Researcher: The target is a DUF3010 family protein from Bacteroidota, or possibly one domain of it, and the design is a 74-residue minibinder.

Target sequence: MKVIAIDINGSRVIFYAVERLADGSFANITGGFKSITVKDDYDNEEIREFQSTVHSFFDNLNPDRIGVIKRMTKGMFAASPVSFKLEGLIQCYKNRDIEFISPVTLTAHFKKNAFTLAPQFNYQTDAARLAQYLFS

Starting binder: DLFARRVSKQAIKAKSASEVARILDKYDVPEAQRVLDYHMANYAPKSEELAALARFIRRVIDEKEEREEREANQ

Co-folded model of the target and the binder:
């Protein structure tokens, strides 16, 4: 079983991909595709390249589940407009539905379950938490 | 952990994301991590706003670590 977890931080999209092996262990299958930053979301070619690159990454891994951490649209911690533009381009993936998981769901889950994955970079921590949740 | 509780409560009362960042900027990375751990255990499960604050605190910590690594290297 393979999952891709996605954490969108402004114009940076962070990936963490995990496979559960037959022996029950977890393998990090993210490879070199750790994050993408969109520099100019008003550049049509850059936006098309972002969508194509991300959808190809999904196709190449052929995951059972793809999850995105939901962000707030209002309030002190509302996510930026560019982040929702990128989320929409991800959501347009045609070969599998994207699941949207709230941060409160994740924090409630990990209050009762130890976080056991070891992301390569600290900025991948929230994506890795979602990845582990998607196997529950 | 009385320290972590006090600082977590200050962050909850903050009126802007910038104020949260300023509160946490006073502390080193291990101290800020204790605050995040406390907040994750006690407040973040209670609402979307408190969970969002936890994610913001983590981002502040990640930025502090990156800054310290750059300064240590030159």
């Amino acid at each position: 079983m393979k999952v891709i977890a996605i954490d969108i931080n402004g114009s940076r999209v962070i990936f963490y991909a995990v496979e559960r092996l037959a022996d029950g262990s977890f393998a990090n299958i993210t490879g070199g595709f750790k994050s993408i930053t969109v520099k100019d979301d008003y550049d049509n070619e850059e936006i098309r390249e972002f969508q194509s690159t991300v959808h190809s990454f999904f196709d190449n891994l052929n995951p059972d589940r793809i999850g995105v951490i939901k962000r707030m649209t209002k309030g002190m911690f509302a996510a930026s407009p560019v982040s929702f533009k990128l989320e929409g381009l991800i959501q347009c993936y045609k070969n599998r539905d994207i699941e949207f998981i709230s941060p409160v769901t994740l924090t409630a889950h990990f209050k009762k379950n130890a976080f056991t994955l070891a992301p390569q970079f600290n900025y991948q921590t929230d994506a890795a938490r979602l990845a582990q949740y998607l196997f529950s | 952990d009385l320290f972590a509780r006090r600082v977590s409560k200050q962050a909850i009362k903050a009126k802007s994301a910038s104020e949260v960042a300023r509160i946490l900027d006073k502390y080193d990375v291990p101290e800020a991590q204790r605050v995040l751990d406390y907040h994750m255990a006690n407040y973040a499960p209670k609402s979307e706003e408190l969970a969002a604050l936890a994610r913001f605190i983590r981002r502040v910590i990640d930025e502090k670590e990156e800054r310290e690594e750059r300064e240590a290297n030159q």

What does the site look like?

Modeller: It spans the target's helical residues around P103 to K111 and N122 to R129, strand residues including D7, N9 and R12, and loop residues such as M72 and F77. The binder meets it mostly with helices 3 and 4. Every structure and outcome here is computed, and none is measured.

Researcher: In which direction, if any, does the binder substitution D62V move binding?

Modeller: Upward: predicted binding improves greatly. On helix 4, D62 rests against the target's Y123, whereas V62 lies against both Y123 and N122, and the binder's R58 gains a hydrogen bond to N122. A nonpolar side chain probably suits this spot beside an aromatic ring better than a carboxylate, which is costly to shield from water. This variant becomes the baseline.

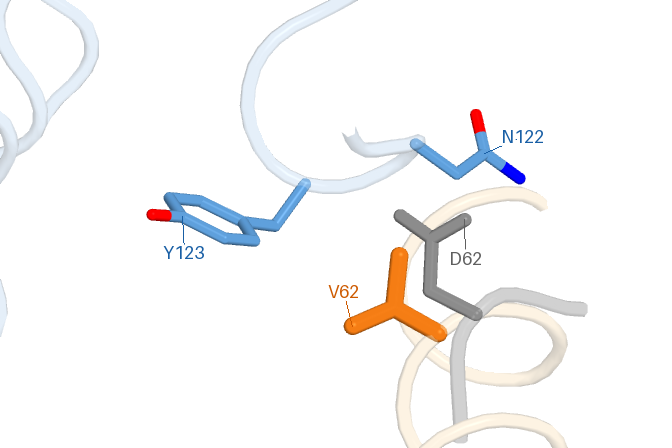
D62V is shown by the target's N122 and Y123, with the old side chain gray, the new one orange and target residues blue. Here and below, any dashes link polar atoms that lie close in one sampled model; the discussion ignores those that don't recur across predictions.

Researcher: Do E48D and I61A together, both on helix 4, favour or disfavour binding?

Modeller: They strongly disfavour it in the prediction. E48 hydrogen-bonds to the target's S102 and leans on V104, but the shorter D48 loses that bond and only grazes M72 and V104. A61 gives up isoleucine's faint contact with N122, and R58 loses its bond to that residue. Reduced reach is a plausible cause, though neither substitution is isolated.

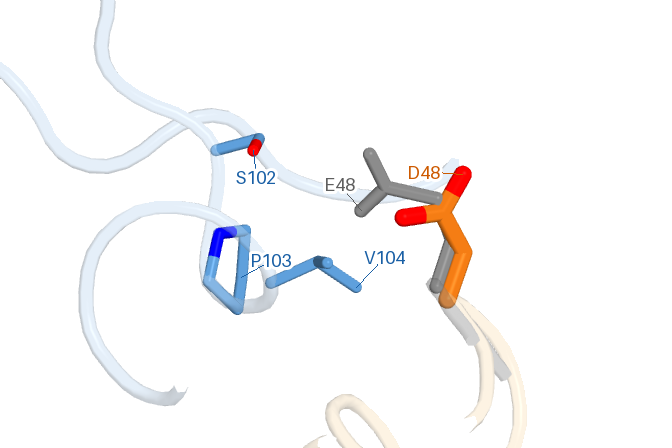
E48D is shown with the target's S102, P103 and V104.

Researcher: If A17I, on helix 2, were the only difference from the baseline, would binding remain the same?

Modeller: No, it is expected to decrease. A17 sits against the target's F77. Isoleucine reaches M76 as well, but the binder's A52 loses contact with M72, so the added bulk may disturb the fit along this loop.

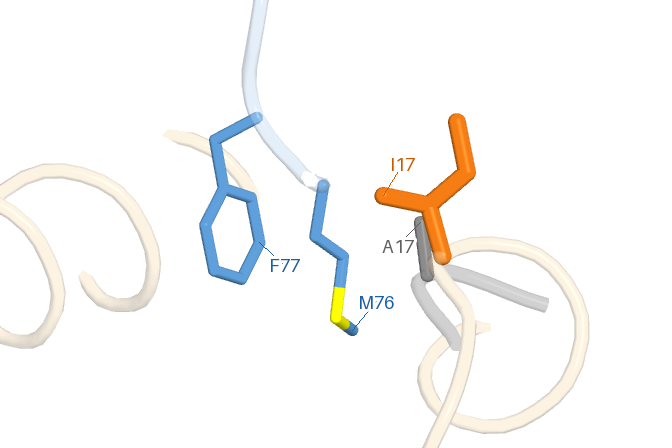
A17I is shown beside the target's M76 and F77.

Researcher: How would you characterise V62S?

Modeller: Very unfavourable: modelled binding suffers badly. Serine keeps the contact with the target's Y123 but not with N122, and the hydrogen bonds from the binder's R58 to N122 and from A44 to T107 disappear. A small polar group seems a poor replacement for valine's nonpolar surface.

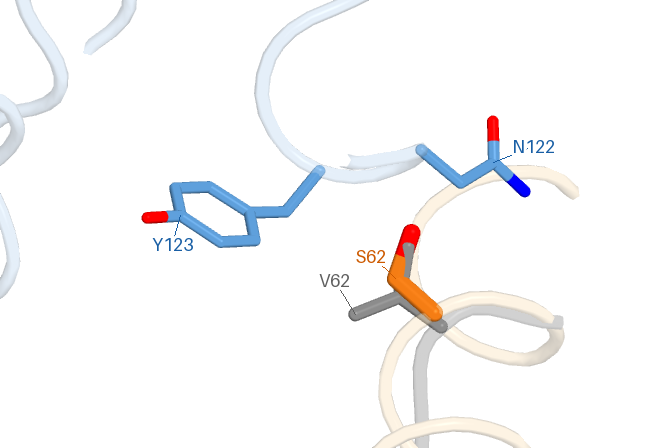
V62S is shown near the target's N122 and Y123.

Researcher: Which way does binding go with A44L, on helix 3?

Modeller: Sharply downward, by prediction. A44 nestles against the target's T107 and forms a backbone hydrogen bond with it. Leucine still touches T107, but that bond is gone, as is the contact from the binder's M40 to T107. The larger side chain probably keeps the helix from approaching closely.

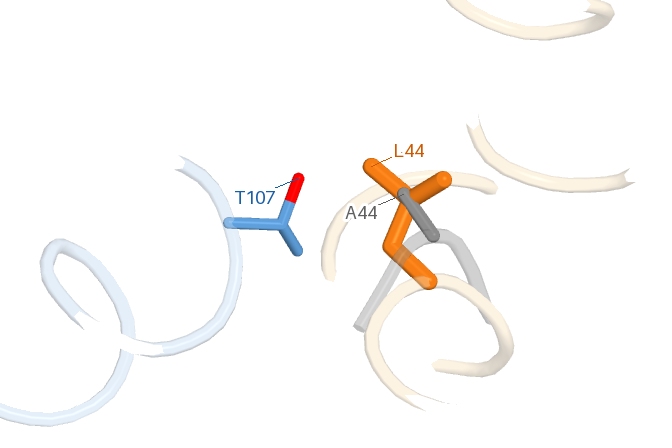
A44L is shown with the target's T107.

Researcher: Does A41Q, on the same helix, help or hinder?

Modeller: It favours predicted binding. Alanine only brushes the target's K111, while glutamine makes a hydrogen bond with it that involves backbone. That added polar link is the likely benefit, and Q41 joins V62 in the baseline.

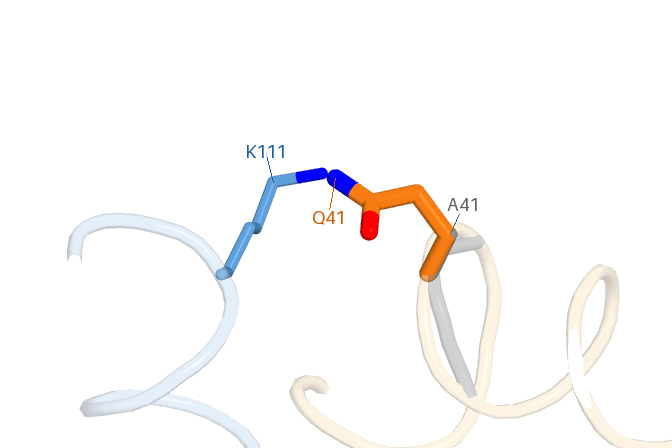
A41Q is shown next to the target's K111.

Researcher: With R58L alone, on helix 4, would binding stay the same?

Modeller: Yes, it is expected to stay about the same. Leucine retains arginine's contacts with the target's T125 and D126, but loses the salt bridge to D126 and the hydrogen bond to N122. It also removes a positive charge close to the target's R129, so losses and relief may cancel. The baseline keeps R58.

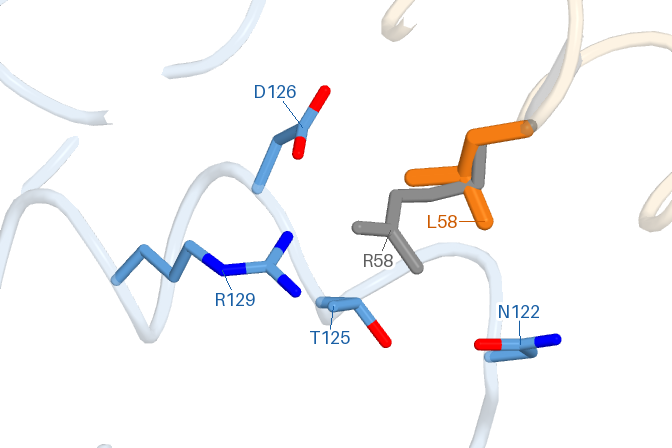
R58L is shown among the target's N122, T125, D126 and R129.

Researcher: What is the effect of Q41E with R55Y?

Modeller: Unfavourable: computed binding suffers. E41 keeps the backbone hydrogen bond to the target's K111 and adds a salt bridge. On helix 4, Y55 touches I69, P103 and D126, but cannot reproduce arginine's salt bridges to D7 and D126. The binder's M40 and E49 also part from T107 and M72, respectively. Leaving those aspartates without their positive partner may outweigh the new charge pair, though the two substitutions cannot be separated.

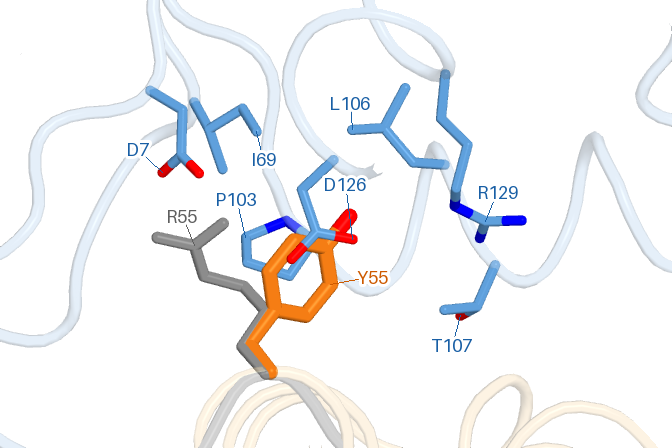
R55Y is shown with target residues including D7, I69, P103 and D126.

Researcher: What direction does binding take with E66L, farther along helix 4?

Modeller: Predicted binding deteriorates. E66 forms a salt bridge with the target's R12, whereas leucine finds no lasting partner, and the binder's P45 loses contact with K111. This position seems to benefit from a negative charge.

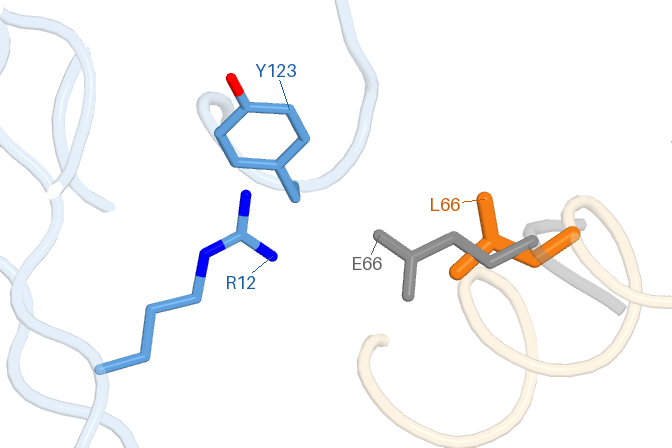
E66L is shown near the target's R12 and Y123.

Researcher: Does L53S, also on helix 4, favour or disfavour binding?

Modeller: It does neither in the prediction. Serine touches the target's F77 as leucine does, and the binder's V20 now meets that ring too, perhaps making up for the lost nonpolar surface. L53 stays.

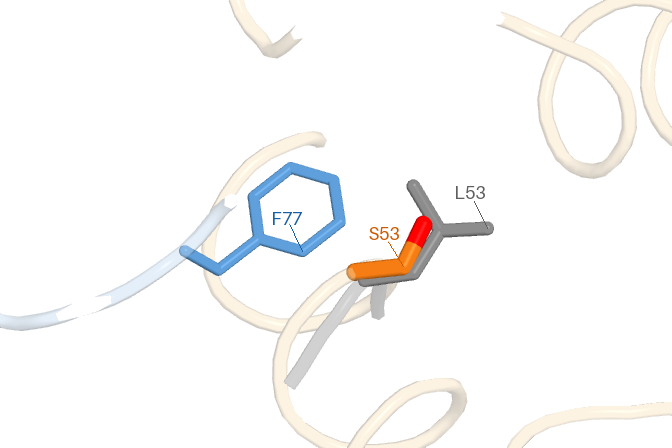
L53S is shown against the target's F77.

Researcher: Would binding be unchanged with A44V and E48D together?

Modeller: No, a large decrease is expected. V44 touches the target's T107 without alanine's backbone hydrogen bond, and D48 trades S102 and V104 for contact with M72. The binder's M40 comes away from T107, and A51 from V104. Both changes echo earlier variants, suggesting crowding at 44 and too little reach at 48, but their shares are unknown.

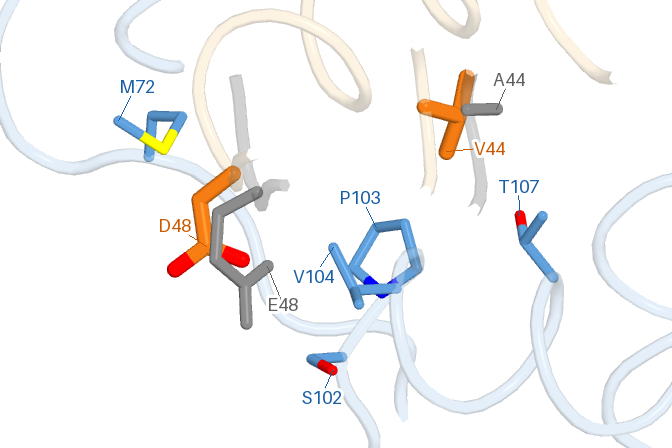
A44V and E48D are shown with the target's M72, S102, P103, V104 and T107.

Researcher: How would you describe R59S, on helix 4?

Modeller: Neutral: modelled binding is essentially unaltered. Arginine lies along the target's N9 and hydrogen-bonds to it, while serine hardly reaches it. That bond may be worth little more than the bonds to water it replaces. R59 is retained.

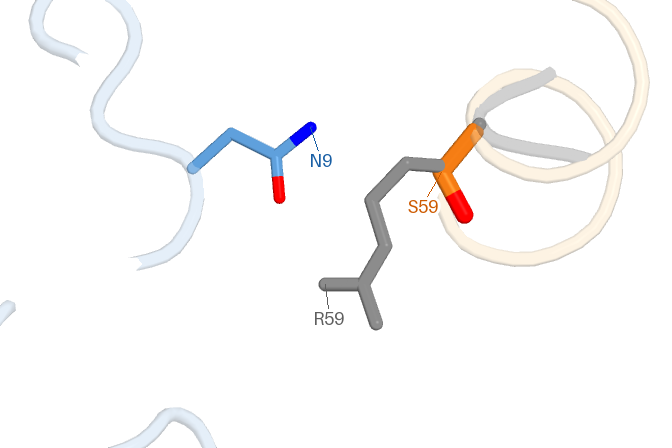
R59S is shown beside the target's N9.

Researcher: Which way, if either, does L53Y shift binding?

Modeller: Downward, according to the prediction. Tyrosine keeps leucine's contact with the target's F77 and adds M76, but the binder's E49 loses M72. Since serine is tolerated here, excess bulk is a likelier problem than polarity. As with A17I, reaching M76 coincides with losing a contact to M72.

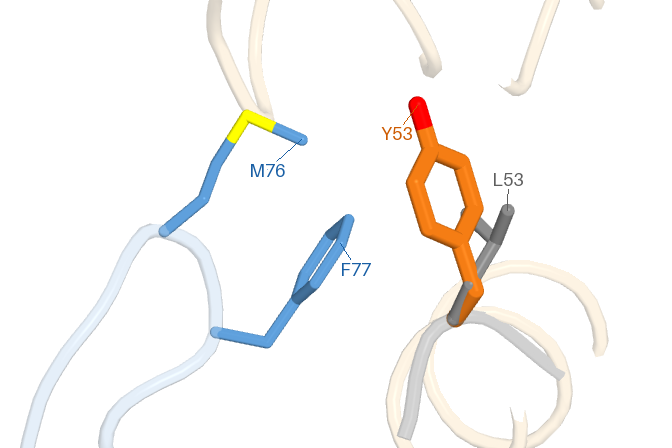
L53Y is shown with the target's M76 and F77.

Researcher: Does V62N work for or against binding?

Modeller: It strongly disfavours predicted binding. Asparagine stays against the target's N122 but leaves Y123, and the binder's R58 loses its bond to N122. Aspartate, serine and asparagine are all polar, and none touches both residues as valine does, which suggests a preference for a compact nonpolar group.

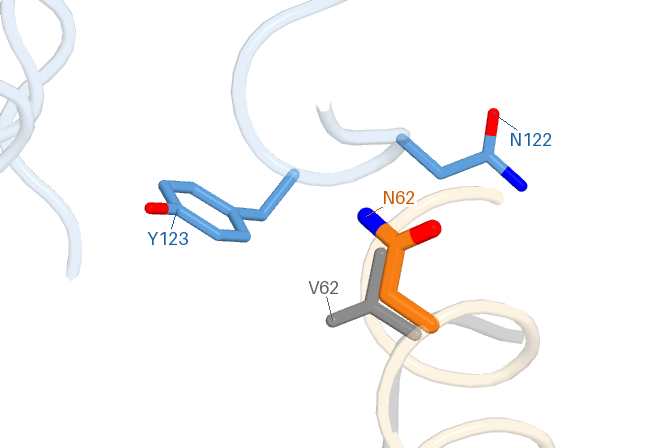
V62N is shown by the target's N122 and Y123.

Researcher: If A11L and M40L were the only differences from the baseline, would binding remain the same?

Modeller: No, it is predicted to increase. Position 11, on helix 1, has no persistent contact with the target as either residue. On helix 3, M40 rests against the target's T107 and R129, which L40 only skims. The contacts do not explain the gain. An effect on the binder's own fold is possible, and neither substitution can take the credit alone. Both enter the baseline.

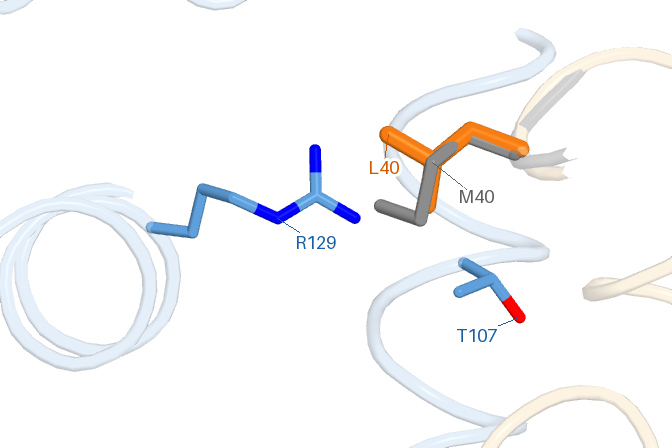
M40L is shown with the target's T107 and R129.

Researcher: What is the effect of L40M combined with P45S, both on helix 3?

Modeller: Neutral: computed binding hardly changes. Methionine restores firmer contact with the target's T107. P45 touches T107 and K111, whereas S45 touches T107 and A108 and adds a backbone hydrogen bond to T107. Meanwhile, the binder's Q41 and R58 lose their bonds to K111 and N122, so gains and losses may balance. The baseline keeps L40 and P45.

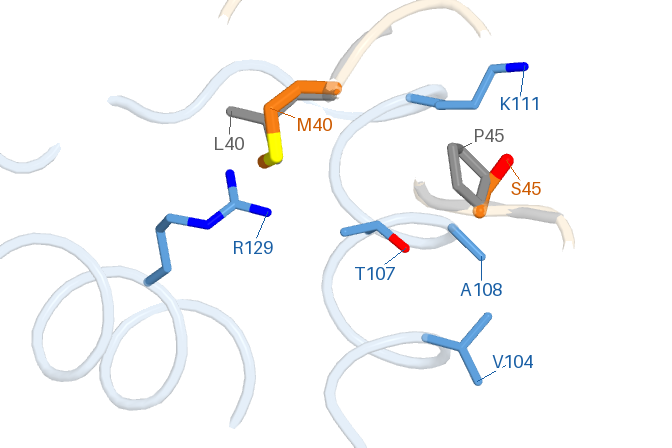
L40M and P45S are shown with the target's V104, T107, A108, K111 and R129.

Researcher: In which direction does I61L, on helix 4, take binding?

Modeller: Modelled binding deteriorates. Both isomers just graze the target's N122, so the local contacts offer no explanation. The binder's distant Q41 loses its bond to K111, which may reflect a shift in how the binder sits.

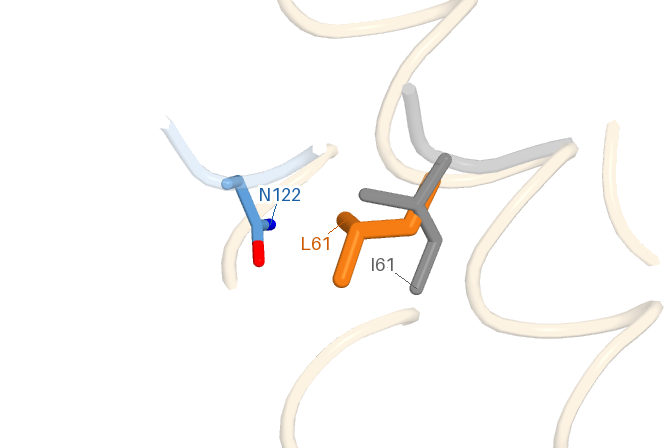
I61L is shown near the target's N122.

Researcher: Do A44G and E48R together favour or disfavour binding?

Modeller: They are predicted to disfavour it heavily. G44 keeps the backbone hydrogen bond to the target's T107 but lacks the methyl group that rests there. R48 still touches V104 but loses glutamate's bond to S102. The binder's P45 moves from K111 to A108, and Q41 loses its bond to K111. Glycine's flexibility and the charge reversal could each contribute.

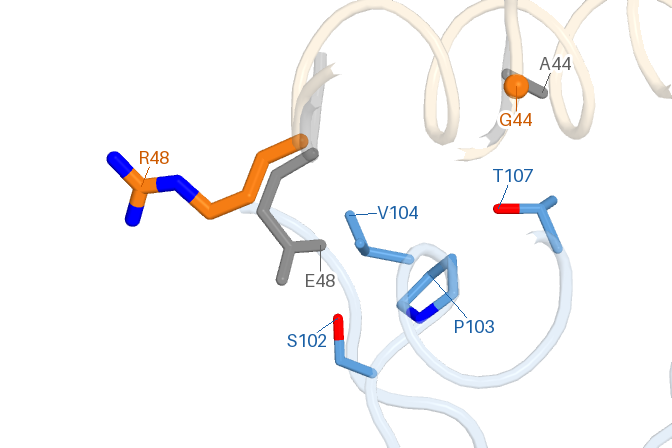
A44G and E48R are shown with the target's S102, P103, V104 and T107.

Researcher: Would binding hold steady with Q41H and E65Q?

Modeller: No, it is expected to decrease. H41 lies against the target's K111 without glutamine's hydrogen bond. On helix 4, Q65 keeps glutamate's hydrogen bond to N122 but loses the close packing there, along with the charge. Either substitution could be responsible.

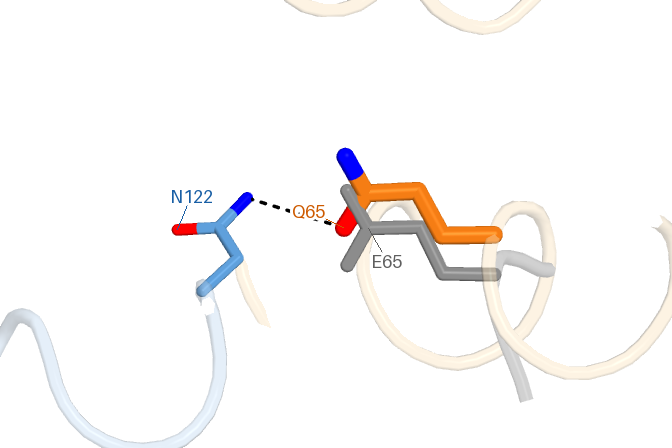
E65Q is shown beside the target's N122.

Researcher: Which design is best overall?

Modeller: The one carrying A11L, M40L, A41Q and D62V. Its predicted binding is far better than that of the starting design, and its interface is modelled with confidence.

Final binder: DLFARRVSKQLIKAKSASEVARILDKYDVPEAQRVLDYHLQNYAPKSEELAALARFIRRVIVEKEEREEREANQ

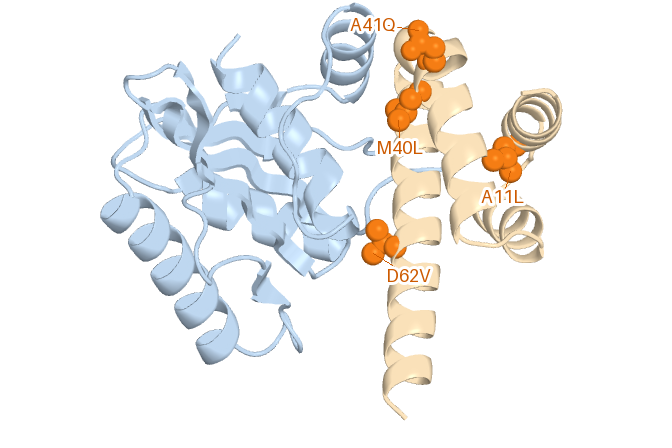
The whole final complex is shown with the target pale blue, the binder pale orange and the side chains that differ from the start as orange spheres.

Researcher: What does this target want from a binder?

Modeller: The predictions most clearly favour a compact nonpolar side chain, valine, at binder position 62, against the target's N122 and Y123. They favour alanine at 44, close against T107, glutamine at 41 to hydrogen-bond with K111, and glutamate at 66 to pair with R12. Variants with paired substitutions also point, less directly, to keeping E48 for S102, R55 for D7 and D126, and E65 for N122.

The binder's A17, A52, L53 and F56 cover the target's F77. Isoleucine is preferred to leucine at 61, and L11 and L40 are favoured as a pair, both for unclear reasons. There is some freedom in the design, since leucine at 58 and serine at 53 or 59 each leave predicted binding about level.

The predictions argue against polar residues at 62, larger side chains at 44, extra bulk at 17 or 53 beside the target's M76 and F77, and giving up the salt bridge to R12. Touching more of this target is not enough when it comes at the expense of the existing fit.